Reading a nanobody's changes against a NUDIX hydrolase

The target is a NUDIX hydrolase from unclassified Rathayibacter, and the binder is a nanobody. Residues are numbered straight along each chain as shown, not by an antibody numbering scheme.

Target sequence: MRKGSDALGAKPLLQLCCAAKCIDLDGNILLIKRSKEPRKGAWSLPGGRIEPGETASDAAARELLEETGIVASRLKFHGISEYFDPRFHLVVLVYEVLSWSGVASQGDDALLTDWVKPDALCRLDHTEDLLRDALH
Starting nanobody: QVQLQESGGGLVQAGGSLRLSCAASGSINSLNPMGWYRQAPGKQREFVAISSKKRSVYAGSVKGRFTISRDNAKNTVYLQMNSLEPEDTAVYYCNVFGNEEEYWGQGTQVTVSA

Co-folded model of the target and the binder:
Amino acid sequence: MRKGSDALGAKPLLQLCCAAKCIDLDGNILLIKRSKEPRKGAWSLPGGRIEPGETASDAAARELLEETGIVASRLKFHGISEYFDPRFHLVVLVYEVLSWSGVASQGDDALLTDWVKPDALCRLDHTEDLLRDALH
Amino acid sequence: QVQLQESGGGLVQAGGSLRLSCAASGSINSLNPMGWYRQAPGKQREFVAISSKKRSVYAGSVKGRFTISRDNAKNTVYLQMNSLEPEDTAVYYCNVFGNEEEYWGQGTQVTVSA
């Protein structure tokens, strides 16, 4: 993780991230409870930073596997979601996972993993902009 | 381009063990997970195991019997197969996950006799 600047007047560094959207046959969305800032503790899509030498789709598949145990077979670019606050500037490339295998369980670097009905989101602390952009 | 070379297949009696190897060469990123699929005659190719730097995941039918491991320095993935059953008979394929182009090995035959 690159630190953004917290000095007065300095802008945080831009970070490129990925996210993976899995929707099951009942319309539930696979989410994780974030273990890191920004928004630690909020429910969000599996994802993380795109590492040097890695395509965005490879990063999405890798983060999905590491955080949830789900093995993606096919991914399709969905769109971009952006997050800004005084300490963070994230551009998140969202991938829809078209097919996968495995049963979701949380990895060591996620607090929880669960399949969540979209209409239950309003009752959870969640990454509102990312999920709105991913579900739109 | 990525080239994958599997080895270690063969004929074994039920209850026995085999160790498969897959060496990757070419333009491979050590961050990409590597794993194994298998295909029995007349069946679809099915997931067996996958390993990234942080996590290994197994199909339910092999969990507890198979162990995947990876040597990133050699770009080689291994599948230790113990307590083999006739139902494990298949061609086993190595795969690099997450690439925009799918890369598969030629496969190695595993035959488990009763």

The structures and the outcomes below all come from computer models, and no experiment has tested any of them.

Suppose someone swapped in P33I + N99S, one change in CDR1 and one in CDR3 of the nanobody. Would that be an upgrade for binding?

No, the prediction is a large downgrade, and the starting nanobody remains the working design. There, P33 packs against the target's L65, while N99 uses its backbone to hydrogen-bond D58. The model finds no reliable placement for the variant, so there are no new contacts to compare. Losing proline's rigid ring may hurt, but the two changes came together and neither can be blamed alone.

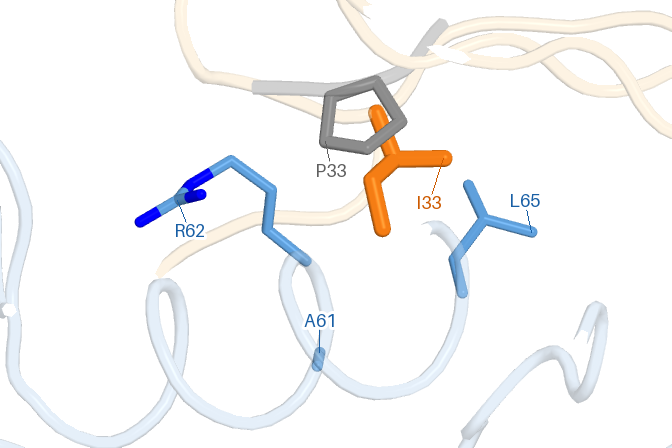
P33I in close-up, with the old side chain gray, the new one orange and the target's A61, R62 and L65 blue. In every panel, a dashed line is a polar contact in that particular model; some don't hold up in repeat predictions, and the text doesn't count them.

Does R55Q, a single change in CDR2, sacrifice binding strength?

Yes, a great deal of predicted strength is sacrificed, and the working design stays as it was. The side chain of R55 does several jobs: it hydrogen-bonds the backbone of the target's E66 and S105, bonds S105's side chain too, and lies against E66. With glutamine, the modelled complex no longer settles into a dependable arrangement. A likely reason is that glutamine is shorter and uncharged, so it cannot replace everything arginine offers.

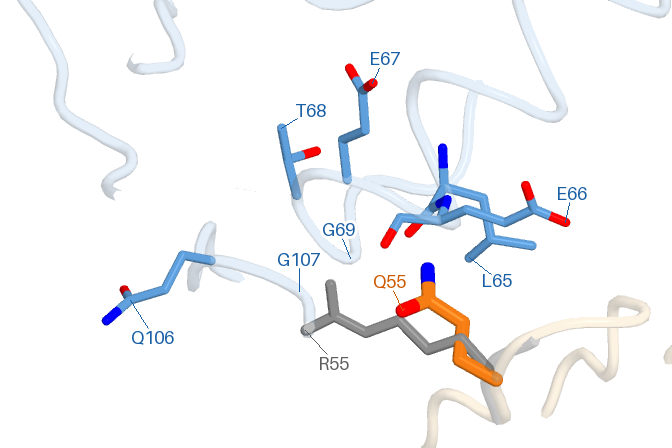
R55Q laid onto the earlier design's pose, with the target's L65, E66, E67, T68, G69, Q106 and G107.

How would you characterise the impact of I50V + R55N, both in CDR2, on the bound state?

The bound state is predicted to be strongly destabilised, so neither change is kept. In the working design I50 fills space against the target's L65 and V71, and R55 makes the hydrogen bonds just described. The variant yields no pose worth trusting. Asparagine is shorter still than glutamine and also lacks the charge, which plausibly matters here, though the round cannot say how much the smaller valine contributes.

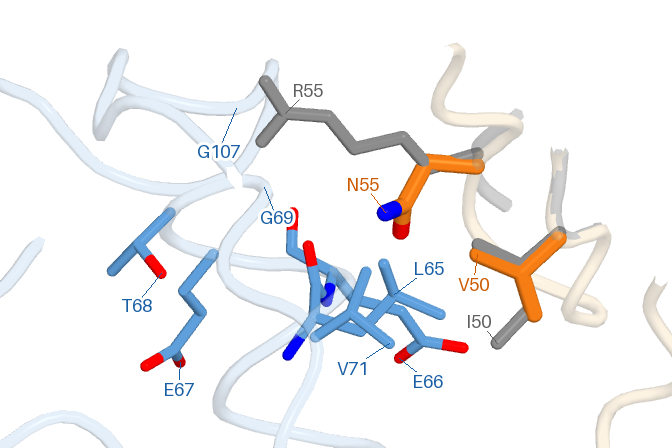
I50V and R55N laid onto the earlier design's pose, with the target's L65, E66, E67, T68, G69, V71 and G107.

What happens to binding in the S52R + F97Y variant, which alters CDR2 and CDR3?

It likely goes down, and by a lot; the working design is unchanged. S52 is a small residue that hydrogen-bonds the target's E66 and rests against it, while F97 packs on V71. One might expect arginine to be drawn to the negative E66, yet the model cannot place the variant with any assurance. Arginine's much greater size may be the trouble at position 52, but F97Y came along with it, so the cause stays open.

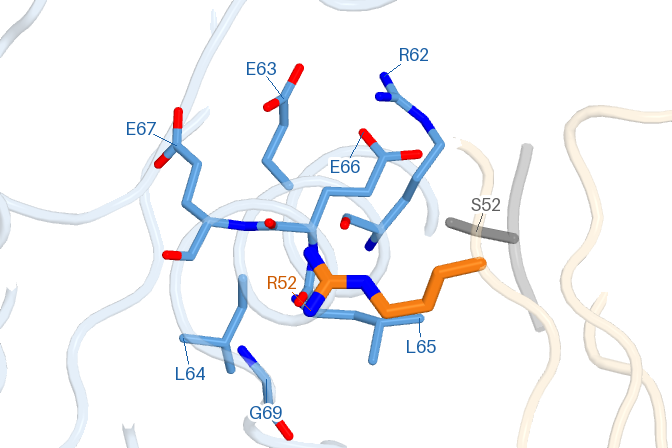
S52R laid onto the earlier design's pose, with the target's R62, E63, L64, L65, E66, E67 and G69.

Suppose someone swapped in L31I + G98F, in CDR1 and CDR3. Would that be an upgrade for binding?

No, it is predicted to be more of a wash, and the working design is kept without these changes. L31 packs on the target's E51 and E54; I31 keeps both and adds R62. G98 sits only lightly against D58, and so does F98. Elsewhere P33 gains R62, and F97 trades V71 for A61 and A72, while V57 loses G69. Leucine and isoleucine are similar in size and greasiness, which fits the small effect.

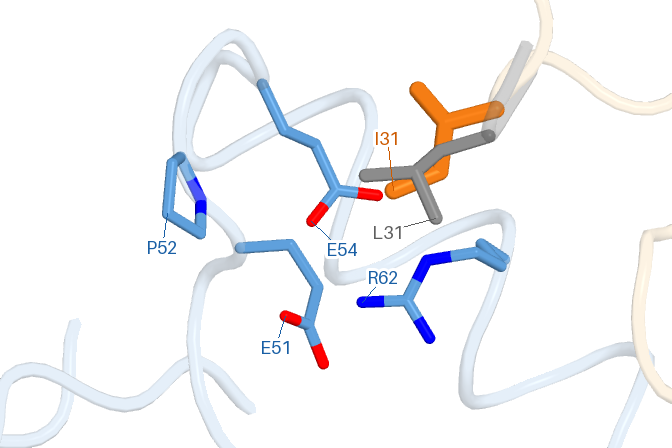
L31I in close-up, with the target's E51, P52, E54 and R62.

Does N29H + R55N, in CDR1 and CDR2, sacrifice binding strength?

Yes, much of the predicted strength is sacrificed, and both changes are dropped. In the working design N29's side chain hydrogen-bonds the backbone of the target's G53, and R55 holds E66 and S105. Neither set of contacts can be followed into the variant, because its modelled position is not dependable. The shorter, neutral asparagine at 55 is a plausible culprit, as before, but histidine at 29 has not been tested apart from it.

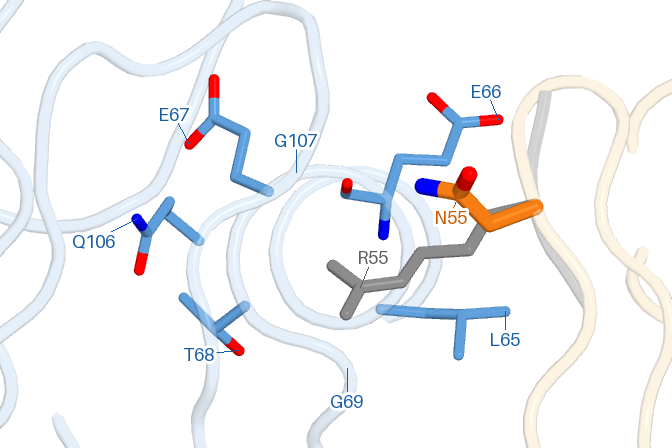
R55N laid onto the earlier design's pose, with the target's L65, E66, E67, T68, G69, Q106 and G107.

How would you characterise the impact of V57I, a lone change in CDR2, on the bound state?

The bound state is predicted to be strongly destabilised, and valine stays in the working design. V57 packs on the target's L65 and G69. Isoleucine is just as greasy and only slightly larger, yet the model loses its grip on how the two proteins meet. Since the chemistry barely changes, the added size is the natural suspect: there may be little spare room here.

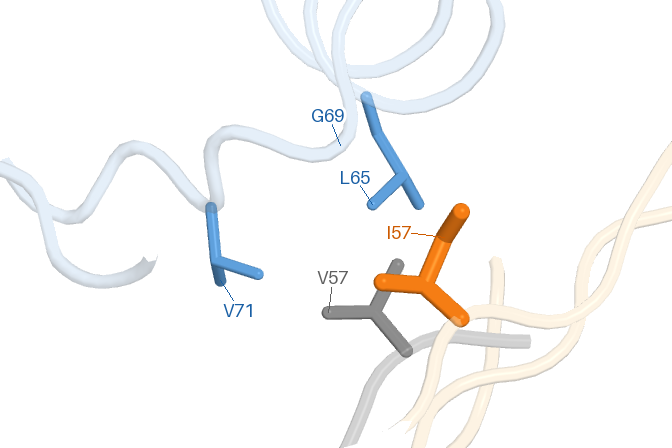
V57I in close-up, with the target's L65, G69 and V71.

What happens to binding in the S52L + G98L variant, with a leucine placed in each of CDR2 and CDR3?

It likely goes down sharply, and the working design carries on unaltered. S52 both hydrogen-bonds and touches the target's E66, whereas G98 has only a light brush with D58. No credible complex emerges for the variant. Leucine is larger than serine and cannot hydrogen-bond through its side chain, so it looks a poor match for E66, though the second leucine may share the blame.

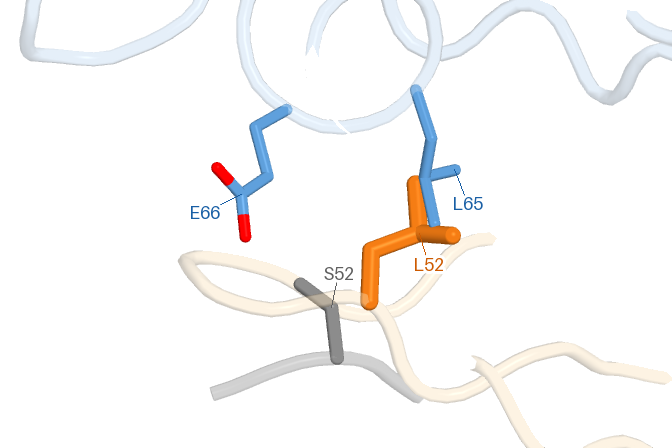
S52L laid onto the earlier design's pose, with the target's L65 and E66.

Suppose someone swapped in P33G in CDR1, with nothing else altered. Would that be an upgrade for binding?

No, a large downgrade is predicted, so P33 remains. This residue packs on the target's L65, and glycine has no side chain with which to do the same. The model offers no firm placement for the variant. This time the loss belongs to position 33 alone, and the missing proline ring, with its bulk and stiffness, is a reasonable explanation.

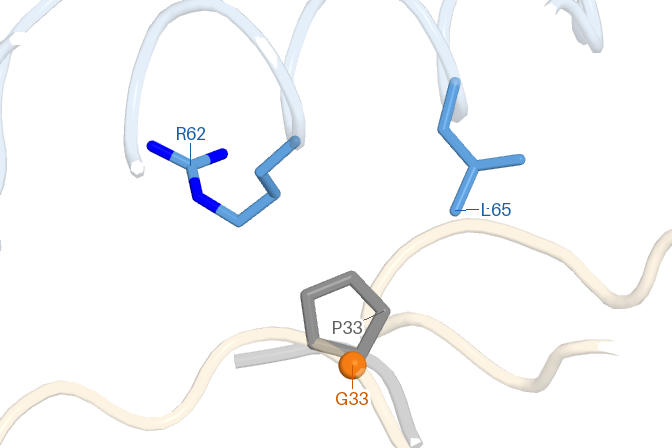
P33G laid onto the earlier design's pose, with the target's R62 and L65.

Does F97I + E100Y, a pair of changes in CDR3, sacrifice binding strength?

Yes, some predicted strength is sacrificed, and neither change is carried forward. The variant does have a readable pose. F97 packs on the target's V71, while I97 makes only faint contact with A61, V71 and A72. E100 lies lightly near S57 and D58; Y100 instead packs on T55. Isoleucine lacks phenylalanine's flat aromatic ring, and the new tyrosine contact does not seem to make up for that, although the two effects are not separated.

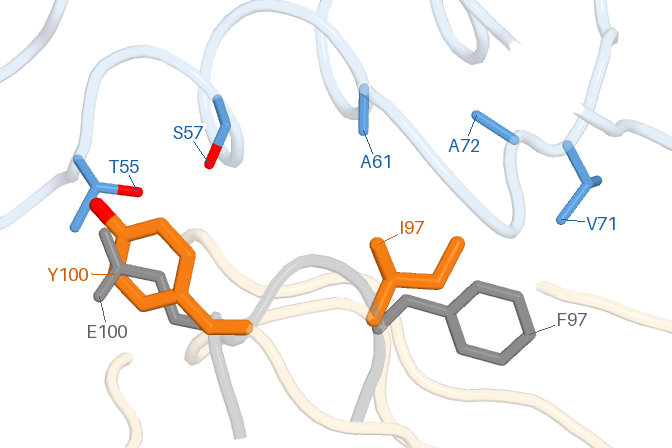
F97I and E100Y in close-up, with the target's T55, S57, A61, V71 and A72.

How would you characterise the impact of I50Y + S52V, both in CDR2, on the bound state?

The bound state is predicted to be heavily destabilised, and the working design holds. I50 packs on the target's L65 and V71, and S52 hydrogen-bonds E66. The variant cannot be positioned convincingly. Valine is bigger than serine and has no polar group to offer E66, which may explain part of the loss, but the large tyrosine next to that greasy patch could matter just as much.

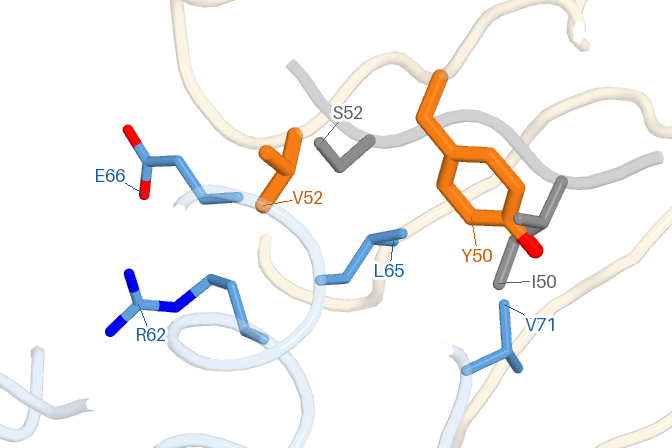
I50Y and S52V in close-up, with the target's R62, L65, E66 and V71.

What happens to binding in the V57G + G98A variant, which trims CDR2 and slightly enlarges CDR3?

It likely goes down by a wide margin, so both original residues stay. V57 packs on the target's L65 and G69, and G98 merely grazes D58. The model again fails to produce a pose to rely on. Glycine removes the side chain that filled the space beside L65, a plausible cause of the drop, though G98A cannot be cleared on this evidence.

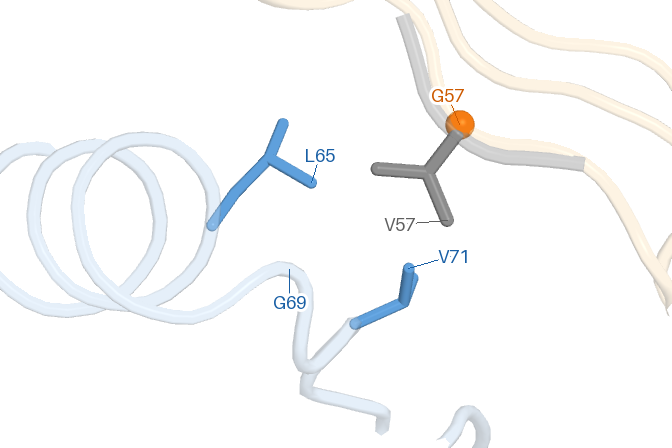
V57G laid onto the earlier design's pose, with the target's L65, G69 and V71.

Suppose someone swapped in G98R + N99G, two neighbours in CDR3. Would that be an upgrade for binding?

Yes, an upgrade is predicted, and both changes enter the working design. G98 had little contact with the target's D58; R98 forms a salt bridge with it, a natural pairing of opposite charges. G99 keeps the hydrogen bond from its backbone to D58, so that contact never needed asparagine's side chain. Nearby, P33 gains R62, E100 packs on S57, and F97 moves from V71 to S73. The two changes were not tested apart.

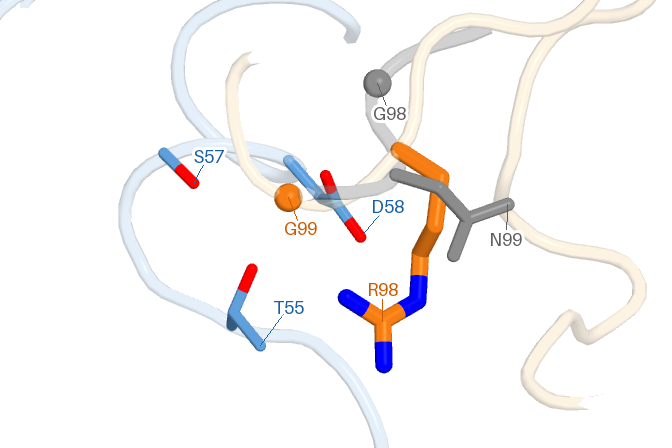
G98R and N99G in close-up, with the target's T55, S57 and D58.

Does N29T + E100L, in CDR1 and CDR3 of this updated design, sacrifice binding strength?

No, predicted strength improves, and both changes are carried forward. T29 has only a light touch on the target's G53, where N29 had a hydrogen bond. E100 packed on S57; L100 now packs on L75 and Y95 and pairs backbone to backbone with L75. G99's backbone adds S57, R55's side chain adds the backbone of L65, and E102 pairs backbone to backbone with S73. Leucine's greasy side chain suits L75 and Y95, so E100L may drive the gain, but that is not isolated.

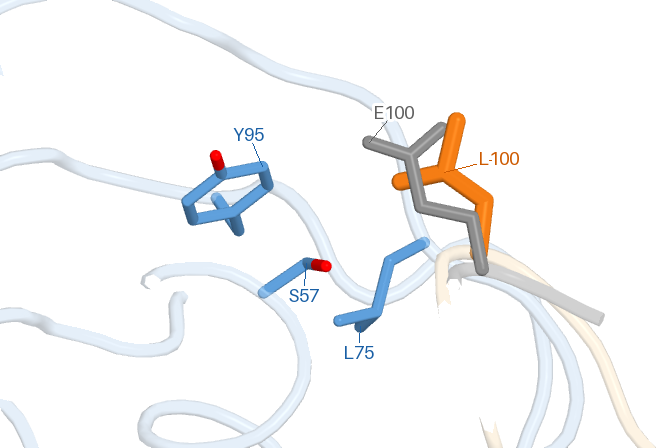
E100L in close-up, with the target's S57, L75 and Y95.

How would you characterise the impact of N32T + P33G, side by side in CDR1, on the bound state?

The bound state is predicted to be severely destabilised, and the working design keeps N32 and P33. N32 hydrogen-bonds the target's D58, and P33 now packs on both R62 and L65. With the pair replaced, the modelled interface is no longer trustworthy. Glycine's missing side chain is a likely factor, as it was when P33G was tried alone; what N32T adds is unknown.

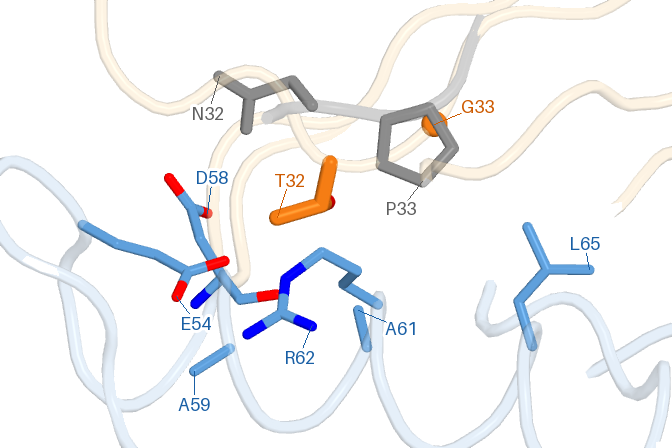
N32T and P33G laid onto the earlier design's pose, with the target's E54, D58, A59, A61, R62 and L65.

What happens to binding in the E102L variant, a single change near the end of CDR3?

It likely goes up, and L102 joins the working design. E102 paired backbone to backbone with the target's S73, hydrogen-bonded it again, and packed on it. L102 keeps the backbone pairing and the packing but loses the extra hydrogen bond. The listed contacts therefore do not explain the gain. Removing a charged group that would rather sit in water is one possibility.

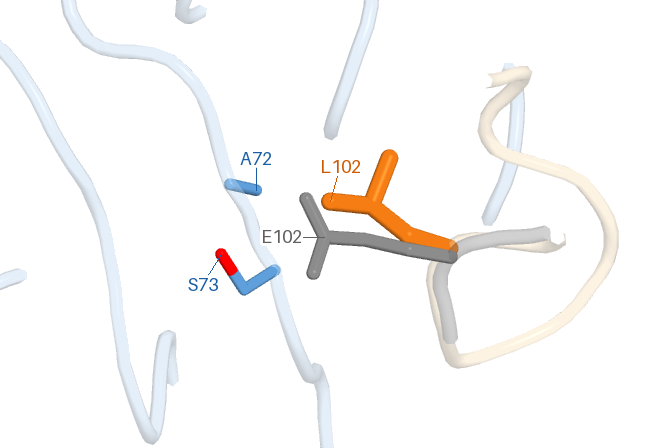
E102L in close-up, with the target's A72 and S73.

The best design overall is this last one, carrying N29T, G98R, N99G, E100L and E102L. It is predicted to be far better than the starting nanobody.

Final nanobody: QVQLQESGGGLVQAGGSLRLSCAASGSITSLNPMGWYRQAPGKQREFVAISSKKRSVYAGSVKGRFTISRDNAKNTVYLQMNSLEPEDTAVYYCNVFRGLELYWGQGTQVTVSA

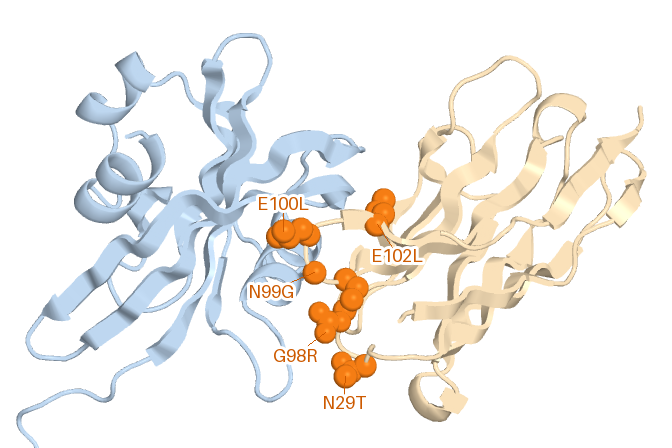
The whole final complex, with the target pale blue, the nanobody pale orange and the side chains that differ from the start shown as orange spheres.

What does this target want from a binder? In CDR2, the predictions favor a long, charged arginine at 55, reaching E66, S105 and the backbone of L65; shorter, neutral replacements fared badly every time. They favor valine at 57, where isoleucine alone failed and glycine failed in company. Small, polar S52 suits E66, and every larger replacement lost, though always beside another change. I50 fits the greasy patch of L65 and V71, with the same caution.

In CDR1, proline at 33 is worth keeping, since glycine failed even by itself. N32 bonds D58, but its own importance is not isolated. Position 31 seems to tolerate leucine or isoleucine.

CDR3 is where the gains appear. The predictions favor a positive charge at 98 facing D58, a backbone contact at 99, and leucine at 100 against L75 and Y95. Leucine also helps at 102, beside S73. An aromatic phenylalanine at 97 looks useful, though its replacements were never tested alone. Avoid trading away R55 or P33, or resizing V57, and be wary of bulk at S52.